User: The target is a TonB C-terminal domain-containing protein from Tenacibaculum piscium, and the binder is a nanobody.

Target sequence: MKIIVSFAQVDEVPSFPSKQENADAFDDFNEKMTDHIDANLIYPSDATIHKLKGIVAVNFIIDINGDIKSIKASCENSAILEEESIRIITLLPKFIPGKHNGNKVNVFYSFQMDFH

Starting nanobody sequence: QVQLQESGGGLVQAGGSLRLSCAASGRTDRIYLTGWFRQAPGKEREFVAAITRSGKRIKYVDSVKGRFTISRDNSKNTVYLEMNSLKPEDTAVYYCGAAPNISVGGVLFGPDAYWGQGTQVTVSS

This is the structural model for those sequences.
Amino acid sequence: MKIIVSFAQVDEVPSFPSKQENADAFDDFNEKMTDHIDANLIYPSDATIHKLKGIVAVNFIIDINGDIKSIKASCENSAILEEESIRIITLLPKFIPGKHNGNKVNVFYSFQMDFH
Amino acid sequence: QVQLQESGGGLVQAGGSLRLSCAASGRTDRIYLTGWFRQAPGKEREFVAAITRSGKRIKYVDSVKGRFTISRDNSKNTVYLEMNSLKPEDTAVYYCGAAPNISVGGVLFGPDAYWGQGTQVTVSS
């Protein structure tokens, strides 16, 4: 089944394997995602050593097995920032999948990353 | 669906104070990040302050640090912006925004964000 439900609409959001049993799942996912990105973020520079700046729209799917699929990163001015954003997402752990109407579903997650 | 209602705007003299409120209703369990943005005439909307639902993370734009305080009362599903030492350059329409997901680096809300209709803040010299 190839149902994709957005993170904001899914009945039960995916979770990090480190989620504590009594934590609010919605907040815990977003907090741990922020922590993951902060811990792994490297500001790229070009060959002239200038810090690259830009806004990257990032999205991916957490599938019914908890695996990440379909990573996309879009930045108007920089494939380098797109590549850094994709790298950070590839370092994420295997998730506990989300559920909708009692069934495991594919969950779409998106956010914006500001390299400033 | 989430609805956001701003209140507390008005006219105040420079050096004065205002407290803005953003009351959320509807599916408030789908809000992670709530923030204030402002737009002066002829300018782009700019980030002012943001807070997570837990209150664990708070961010401000540099121009308001030390003068503005964002806070929340989850029992009322309401986020506040306490604005002190107001300056004429703080004059703008202030918008409350809420998002179900993160923003990293600067504070940007994506297409899934909800917005209020705005409240006018005017600071006279």
């Amino acid at each position: 089944m190839k149902i994709i439900v957005s993170f904001a609409q899914v009945d039960e959001v995916p979770s990090f394997p480190s989620k504590q049993e009594n934590a609010d799942a919605f907040d815990d996912f977003n907090e741990k995602m922020t922590d993951h990105i902060d811990a792994n973020l490297i500001y790229p520079s070009d060959a002239t050593i200038h810090k690259l700046k830009g806004i990257v729209a990032v999205n991916f799917i957490i599938d019914i097995n908890g695996d990440i699929k379909s990573i996309k990163a879009s930045c108007e001015n920089s494939a380098i920032l797109e590549e850094e954003s994709i790298r950070i997402i590839t370092l994420l752990p295997k998730f506990i999948p989300g559920k909708h109407n009692g069934n495991k579903v594919n969950v779409f997650y998106s956010f914006q990353m500001d390299f400033h | 669906q989430v609805q956001l209602q701003e209140s507390g705007g008005g006219l105040v003299q420079a050096g004065g104070s205002l407290r803005l409120s953003c009351a959320a209703s509807g599916r408030t369990d789908r809000i992670y990040l709530t923030g204030w943005f402002r737009q002066a005439p002829g300018k782009e909307r700019e980030f002012v302050a943001a807070i997570t639902r837990s209150g664990k993370r708070i961010k401000y734009v540099d121009s308001v640090k030390g003068r503005f305080t964002i806070s929340r009362d989850n029992s009322k599903n309401t986020v506040y912006l306490e604005m002190n030492s107001l300056k004429p350059e703080d004059t703008a329409v202030y918008y409350c925004g809420a998002a179900p997901n993160i923003s990293v680096g600067g504070v940007l809300f994506g297409p899934d964000a909800y917005w209020g209709q705005g409240t006018q803040v005017t600071v006279s010299s």

Where is the site?

Model: It spans the target's helical residues between Phe26 and Asp38, strand residues Ile55 and Tyr109 to Asp114, and loops carrying Phe7 to Asp11 and His116. Numbering is sequential along each chain, with no antibody scheme. Every structure and binding outcome here is computed, and none is measured.

User: The first trial takes the binder's Ser103 to Tyr, in CDR3. Gain, loss or no change?

Model: A predicted loss. Either residue only grazes target Gln112. Some contacts form nearby, but binder Pro100 and Ile102 lose their backbone hydrogen bonds to target Asn30 and Tyr109, so the ring may unsettle the loop.

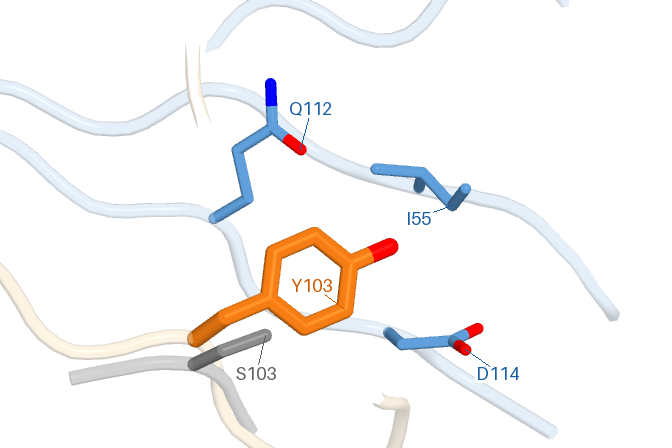
Ser103 to Tyr, with the old side chain gray, the new one orange, and target Ile55, Gln112 and Asp114 blue. Each close-up shows one of several predicted models, with close polar atoms joined by dashes; some don't hold up in repeat predictions, and the text doesn't count them.

User: Do Asp29 to Leu and Ile31 to Phe in CDR1, with Gly106 to Glu in CDR3, weaken the interaction?

Model: Yes, the predicted interaction weakens greatly, and the variant cannot be placed reliably. Originally, the CDR1 pair skims target Phe26, and Gly106 skims target Asp114 and His116. Glutamate might repel Asp114, but no mutation can be singled out.

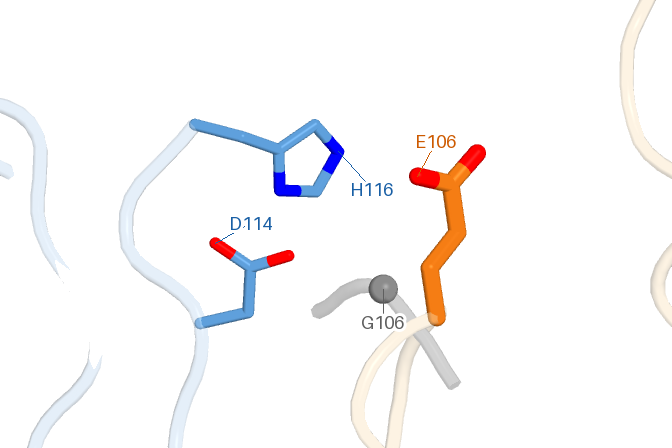
Gly106 to Glu beside target Asp114 and His116, with the variant laid onto the earlier design's pose.

User: How do the binder mutations Arg30 to Gln, Gly110 to Pro and Tyr114 to Trp affect the favourability of binding?

Model: It goes down in the prediction. Arg30 hydrogen-bonds to the backbone of target Ala8 and Val10 and rests against Phe26, while the shorter glutamine reaches only Ala8. The other mutated positions have marginal contact at most. Lost reach is a plausible cause, though not isolated here.

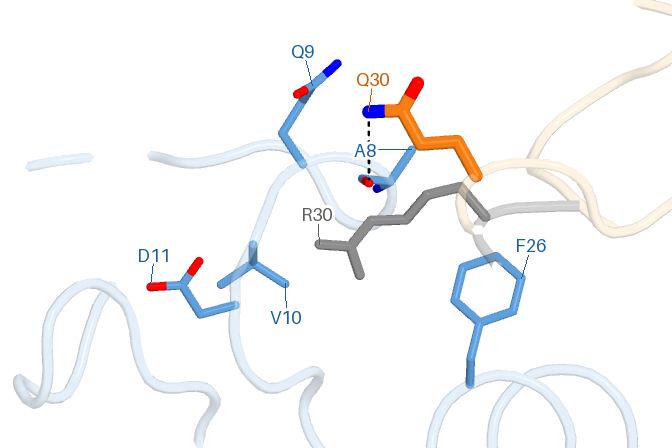
Arg30 to Gln with target Ala8 to Asp11 and Phe26.

User: Is the binder worse after Thr52 to Arg, in CDR2, than the best design so far?

Model: Yes, it is predicted to bind worse. Threonine brushes target Glu31, and arginine brushes Glu31 and Thr34 without forming a salt bridge. Binder Ile102 also loses its backbone hydrogen bond to target Tyr109. A nearby acid evidently does not guarantee a charge pair.

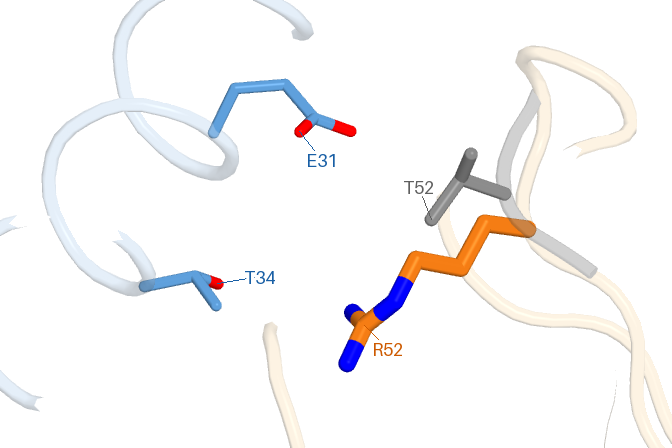
Thr52 to Arg near target Glu31 and Thr34.

User: Does the variant with binder Gly106 to Tyr outperform the best design so far?

Model: Yes, it outperforms in the prediction, and the mutation is carried forward. Glycine is only loosely near target Asp114 and His116. Tyrosine lies against His116, and its backbone hydrogen-bonds to Asp114, which may secure this end of the strand.

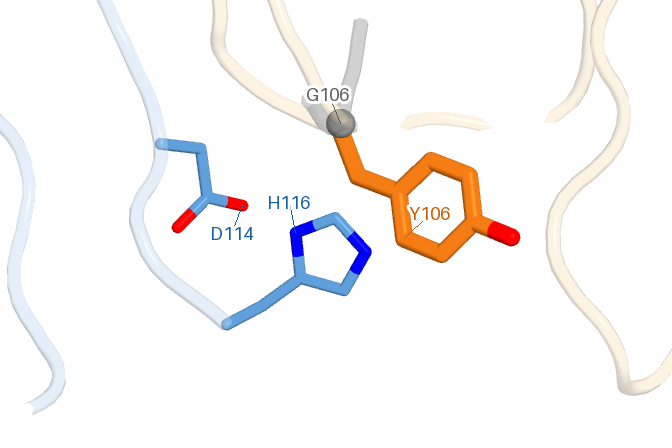
Gly106 to Tyr beside target Asp114 and His116.

User: Does Ser103 to Ala make a stronger binder than that design?

Model: No, a weaker one, as modelled. Both residues just graze target Gln112, so the contacts don't explain it. Since tyrosine also fares worse here, serine's small polar side chain may support the loop's shape.

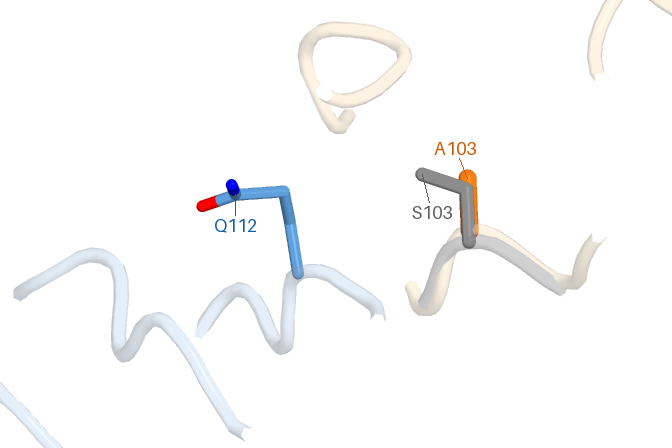
Ser103 to Ala near target Gln112.

User: Gain, loss or no change from binder Arg30 to Leu?

Model: A large predicted loss. In the best design so far, arginine hydrogen-bonds to the backbone of target Ala8, Val10 and Asp11 and leans on Phe26. Leucine merely touches Ala8. Together with the glutamine variant, this suggests that the target loop needs a long hydrogen-bond donor.

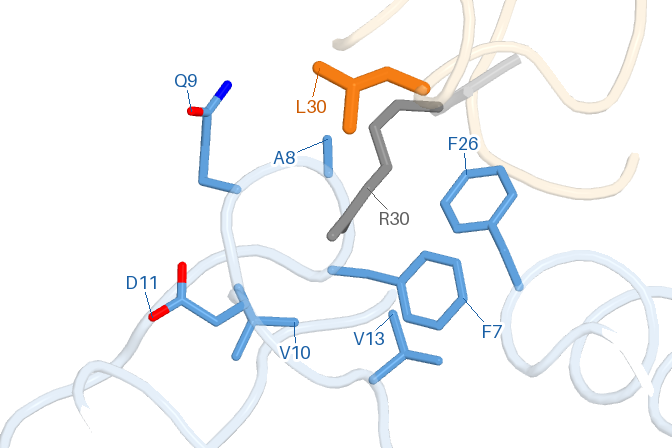
Arg30 to Leu with target Phe7 to Asp11, Val13 and Phe26.

User: Does binder Thr52 to Ile weaken the interaction?

Model: Yes, it is predicted to weaken it sharply. Contact with target Glu31 stays faint, and binder Ile102 loses its packing against target Tyr109. That hardly explains so large a drop. Both replacements tried are bigger than threonine and lack its hydroxyl, so either feature could matter.

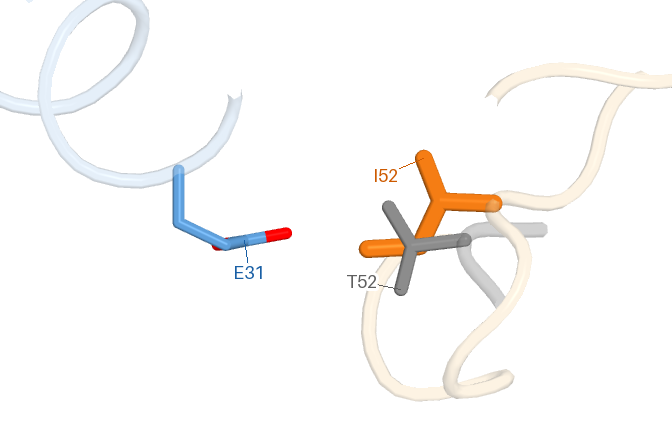
Thr52 to Ile near target Glu31.

User: What does Asn101 to Ser, in CDR3, do to the favourability of binding?

Model: It goes up in the prediction, and serine is kept. Both residues sit against target Tyr109 and hydrogen-bond to the backbone of Ser110. The contacts don't account for the gain, though a shorter side chain may make that bond with less strain.

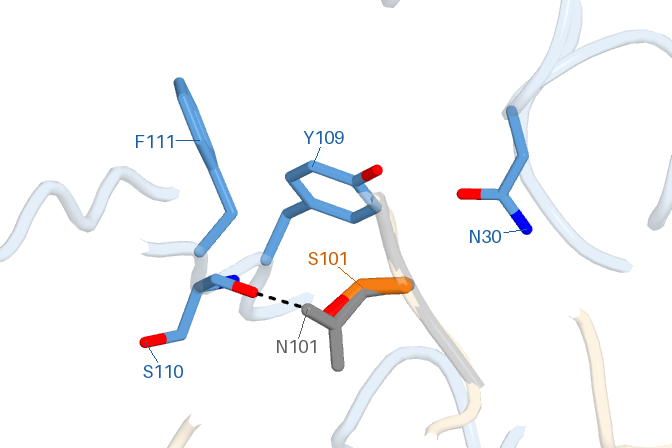
Asn101 to Ser with target Asn30, Tyr109, Ser110 and Phe111.

User: Is the binder worse after Asp29 to Ser, in CDR1?

Model: Yes, its predicted binding is worse. Either residue only skims target Phe26, while over in CDR3, Val107 loses contact with target Ile55. The local contacts offer no explanation.

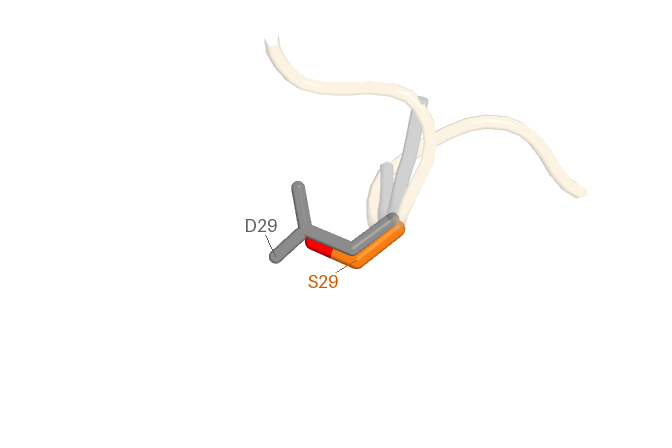
Asp29 to Ser, with no target residue close enough to be drawn.

User: Does the variant with binder Ser101 to Arg outperform the best design so far?

Model: No, it is predicted to underperform by a wide margin. Arginine touches target Ser110 but gives up serine's hydrogen bond there and its contact with Tyr109. Binder Ile102 and Tyr106 also lose their backbone bonds to the target strand. Serine beats asparagine and arginine falls far behind, which suggests that space is tight.

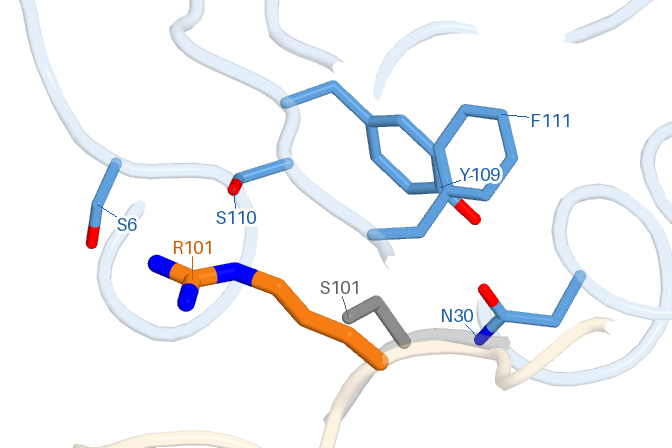
Ser101 to Arg with target Ser6, Asn30, Tyr109, Ser110 and Phe111.

User: Does Pro100 to Val, in CDR3, make a stronger binder?

Model: No, a weaker one in the prediction. Valine keeps proline's contacts with target Ala8, Phe26 and Asn30 and adds Phe7. Further along, however, binder Tyr106 loses its backbone bond to target Asp114, and binder Val107 leaves target Ile55 and Gln112. Proline's rigidity may help position the rest of the loop.

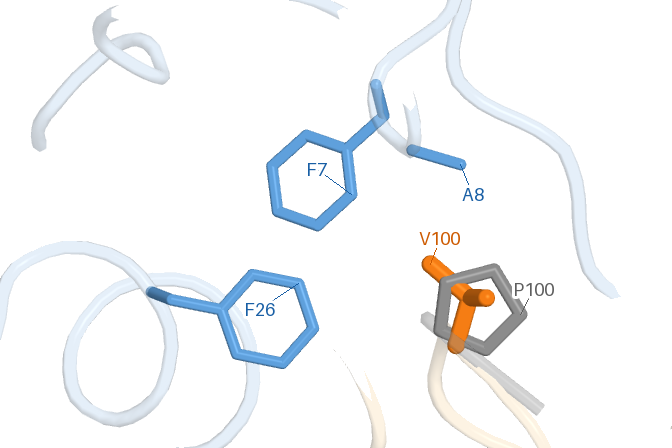
Pro100 to Val with target Phe7, Ala8 and Phe26.

User: Gain, loss or no change from Arg53 to Leu in CDR2, with Tyr106 to Gly and Leu108 to Val in CDR3?

Model: A predicted gain, and all three are carried forward. Leu53 trades salt bridges with target Asp24 and Asp27 for packing against Asp27. The restored Gly106 keeps the backbone bond to target Asp114, so that bond does not require tyrosine. Leu108 only grazes target Gln112, whereas Val108 nestles against Ile55, Gln112 and Asp114, which binder Val107 stops touching. Valine's strand-friendly shape may suit this spot, but the credit cannot be divided.

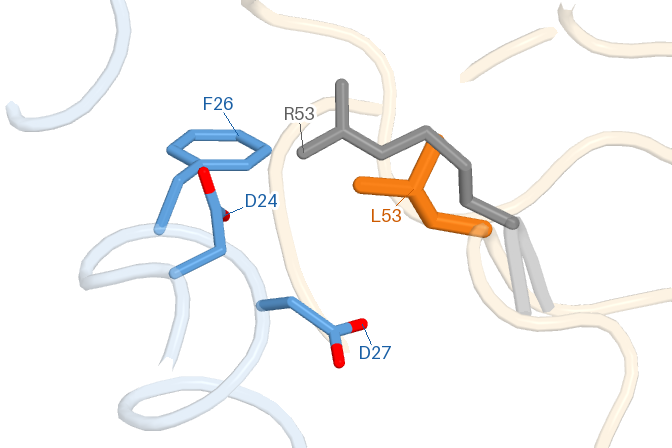
Arg53 to Leu with target Asp24, Phe26 and Asp27.

User: Does Arg57 to Tyr, in CDR2, weaken the interaction?

Model: Yes, the modelled interaction weakens. Arginine lies against target Thr34 and forms salt bridges with Glu31 and Asp35, while tyrosine offers only a hydrogen bond to Asp35. Binder Ser54 takes over a bond to target Glu31 from binder Tyr32. This acidic stretch of helix seems to favor a positive charge.

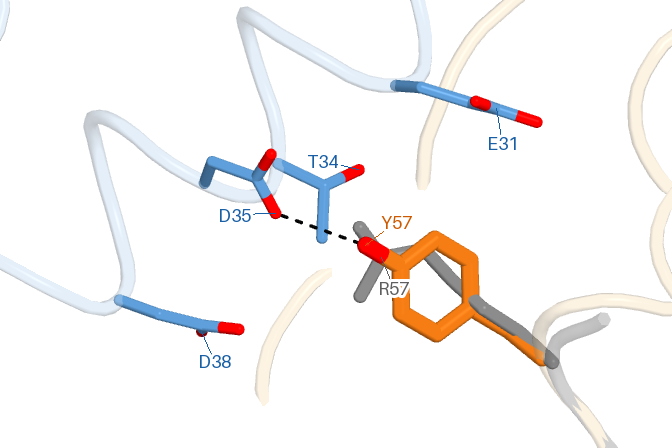
Arg57 to Tyr with target Glu31, Thr34, Asp35 and Asp38.

User: How does binder Pro111 to Tyr affect the favourability of binding?

Model: It is essentially unaffected in the prediction, and proline stays. Proline brushes target Gln112 and tyrosine makes no consistent contact, so the position appears peripheral.

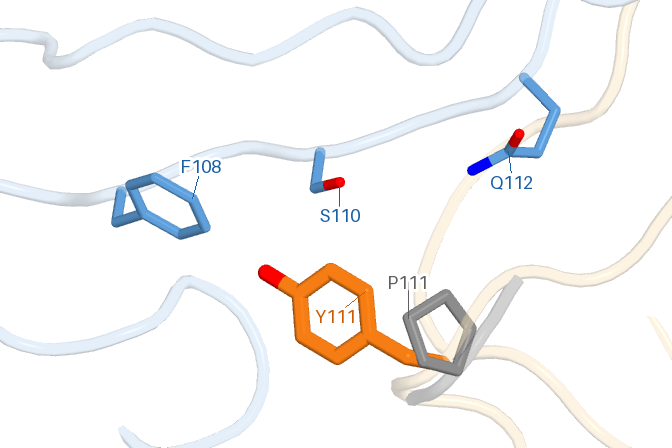
Pro111 to Tyr near target Phe108, Ser110 and Gln112.

User: Is the binder worse after Arg57 to Gly, Ser103 to Asp and Gly105 to Ser?

Model: Yes, it is predicted to bind far worse, and its placement becomes uncertain. Glycine cannot make arginine's salt bridges to target Glu31 and Asp35. Before mutation, Ser103 only skims target Gln112, and Gly105 skims target Asp114 and His116. Any of the three could contribute.

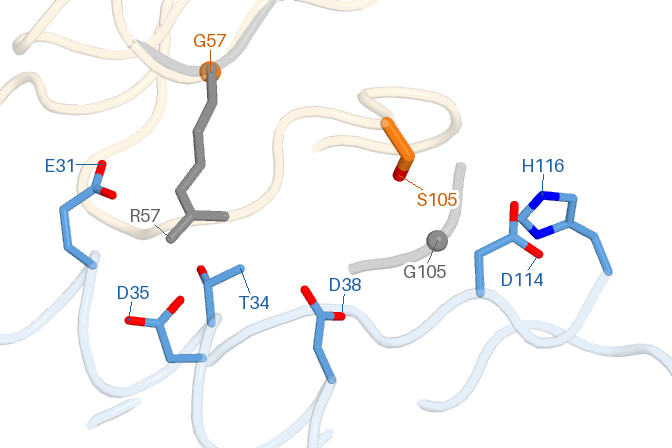
Arg57 to Gly and Gly105 to Ser, laid onto the earlier design's pose, with target Glu31, Thr34, Asp35, Asp38, Asp114 and His116.

User: Does the variant with Ile102 to Val, Ser103 to Lys and Gly110 to Gln, all in CDR3, outperform the best design so far?

Model: No, it falls far behind in the prediction, with no trustworthy bound arrangement. Ile102 normally fits against target Asn30, Met33 and Phe111, and valine might underfill that space. Binder Ser103 and Gly110 start with only faint contact to target Gln112, and enlarging them could disturb the loop. These effects cannot be separated.

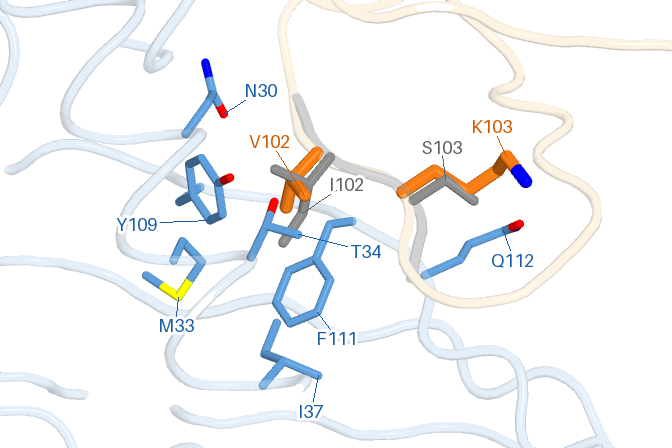
Ile102 to Val and Ser103 to Lys with target Asn30, Met33, Thr34, Ile37, Tyr109, Phe111 and Gln112.

User: Which design is best overall?

Model: The one carrying Arg53 to Leu, Asn101 to Ser and Leu108 to Val, with position 106 back at glycine. It is predicted to bind far better than the start, with a confidently modelled interface.

Its sequence: QVQLQESGGGLVQAGGSLRLSCAASGRTDRIYLTGWFRQAPGKEREFVAAITLSGKRIKYVDSVKGRFTISRDNSKNTVYLEMNSLKPEDTAVYYCGAAPSISVGGVVFGPDAYWGQGTQVTVSS

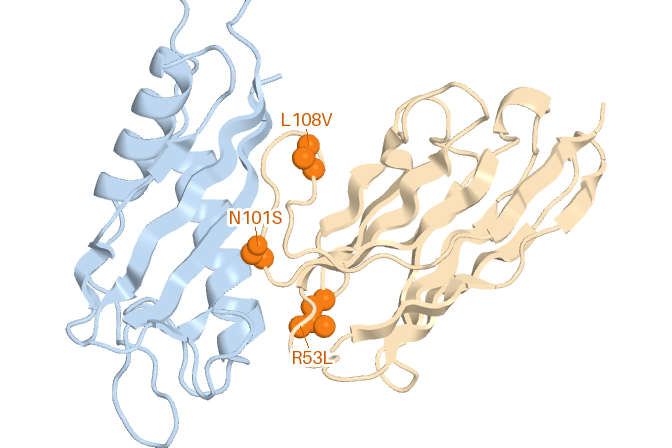
The final complex, with the target pale blue, the binder pale orange and side chains that differ from the start as orange spheres.

User: What does this target want from a binder?

Model: The predictions favor a CDR3 that follows the target's strand, with backbone hydrogen bonds from binder Ile102 to target Tyr109, Val104 to Gln112 and Asp114, and Gly106 to Asp114. Hydrophobic side chains accompany them: binder Ile102 against target Met33 and Phe111, Val104 against Ile37, and Val108 against Ile55. The loop does best with rigid proline at 100 and small, polar serine at 101 and 103.

Elsewhere they favor binder Arg30 for the target's loop backbone and Arg57 for its acidic Glu31 and Asp35, with binder Tyr32 also bonding to Glu31. Binder position 53 can do without a charge, at least alongside the changes at 106 and 108.

They argue against replacing Arg30 or Arg57, adding bulk at binder positions 52, 101 or 103, and assuming that lightly contacting residues such as binder Asp29, Thr52 and Ser103 are free to change.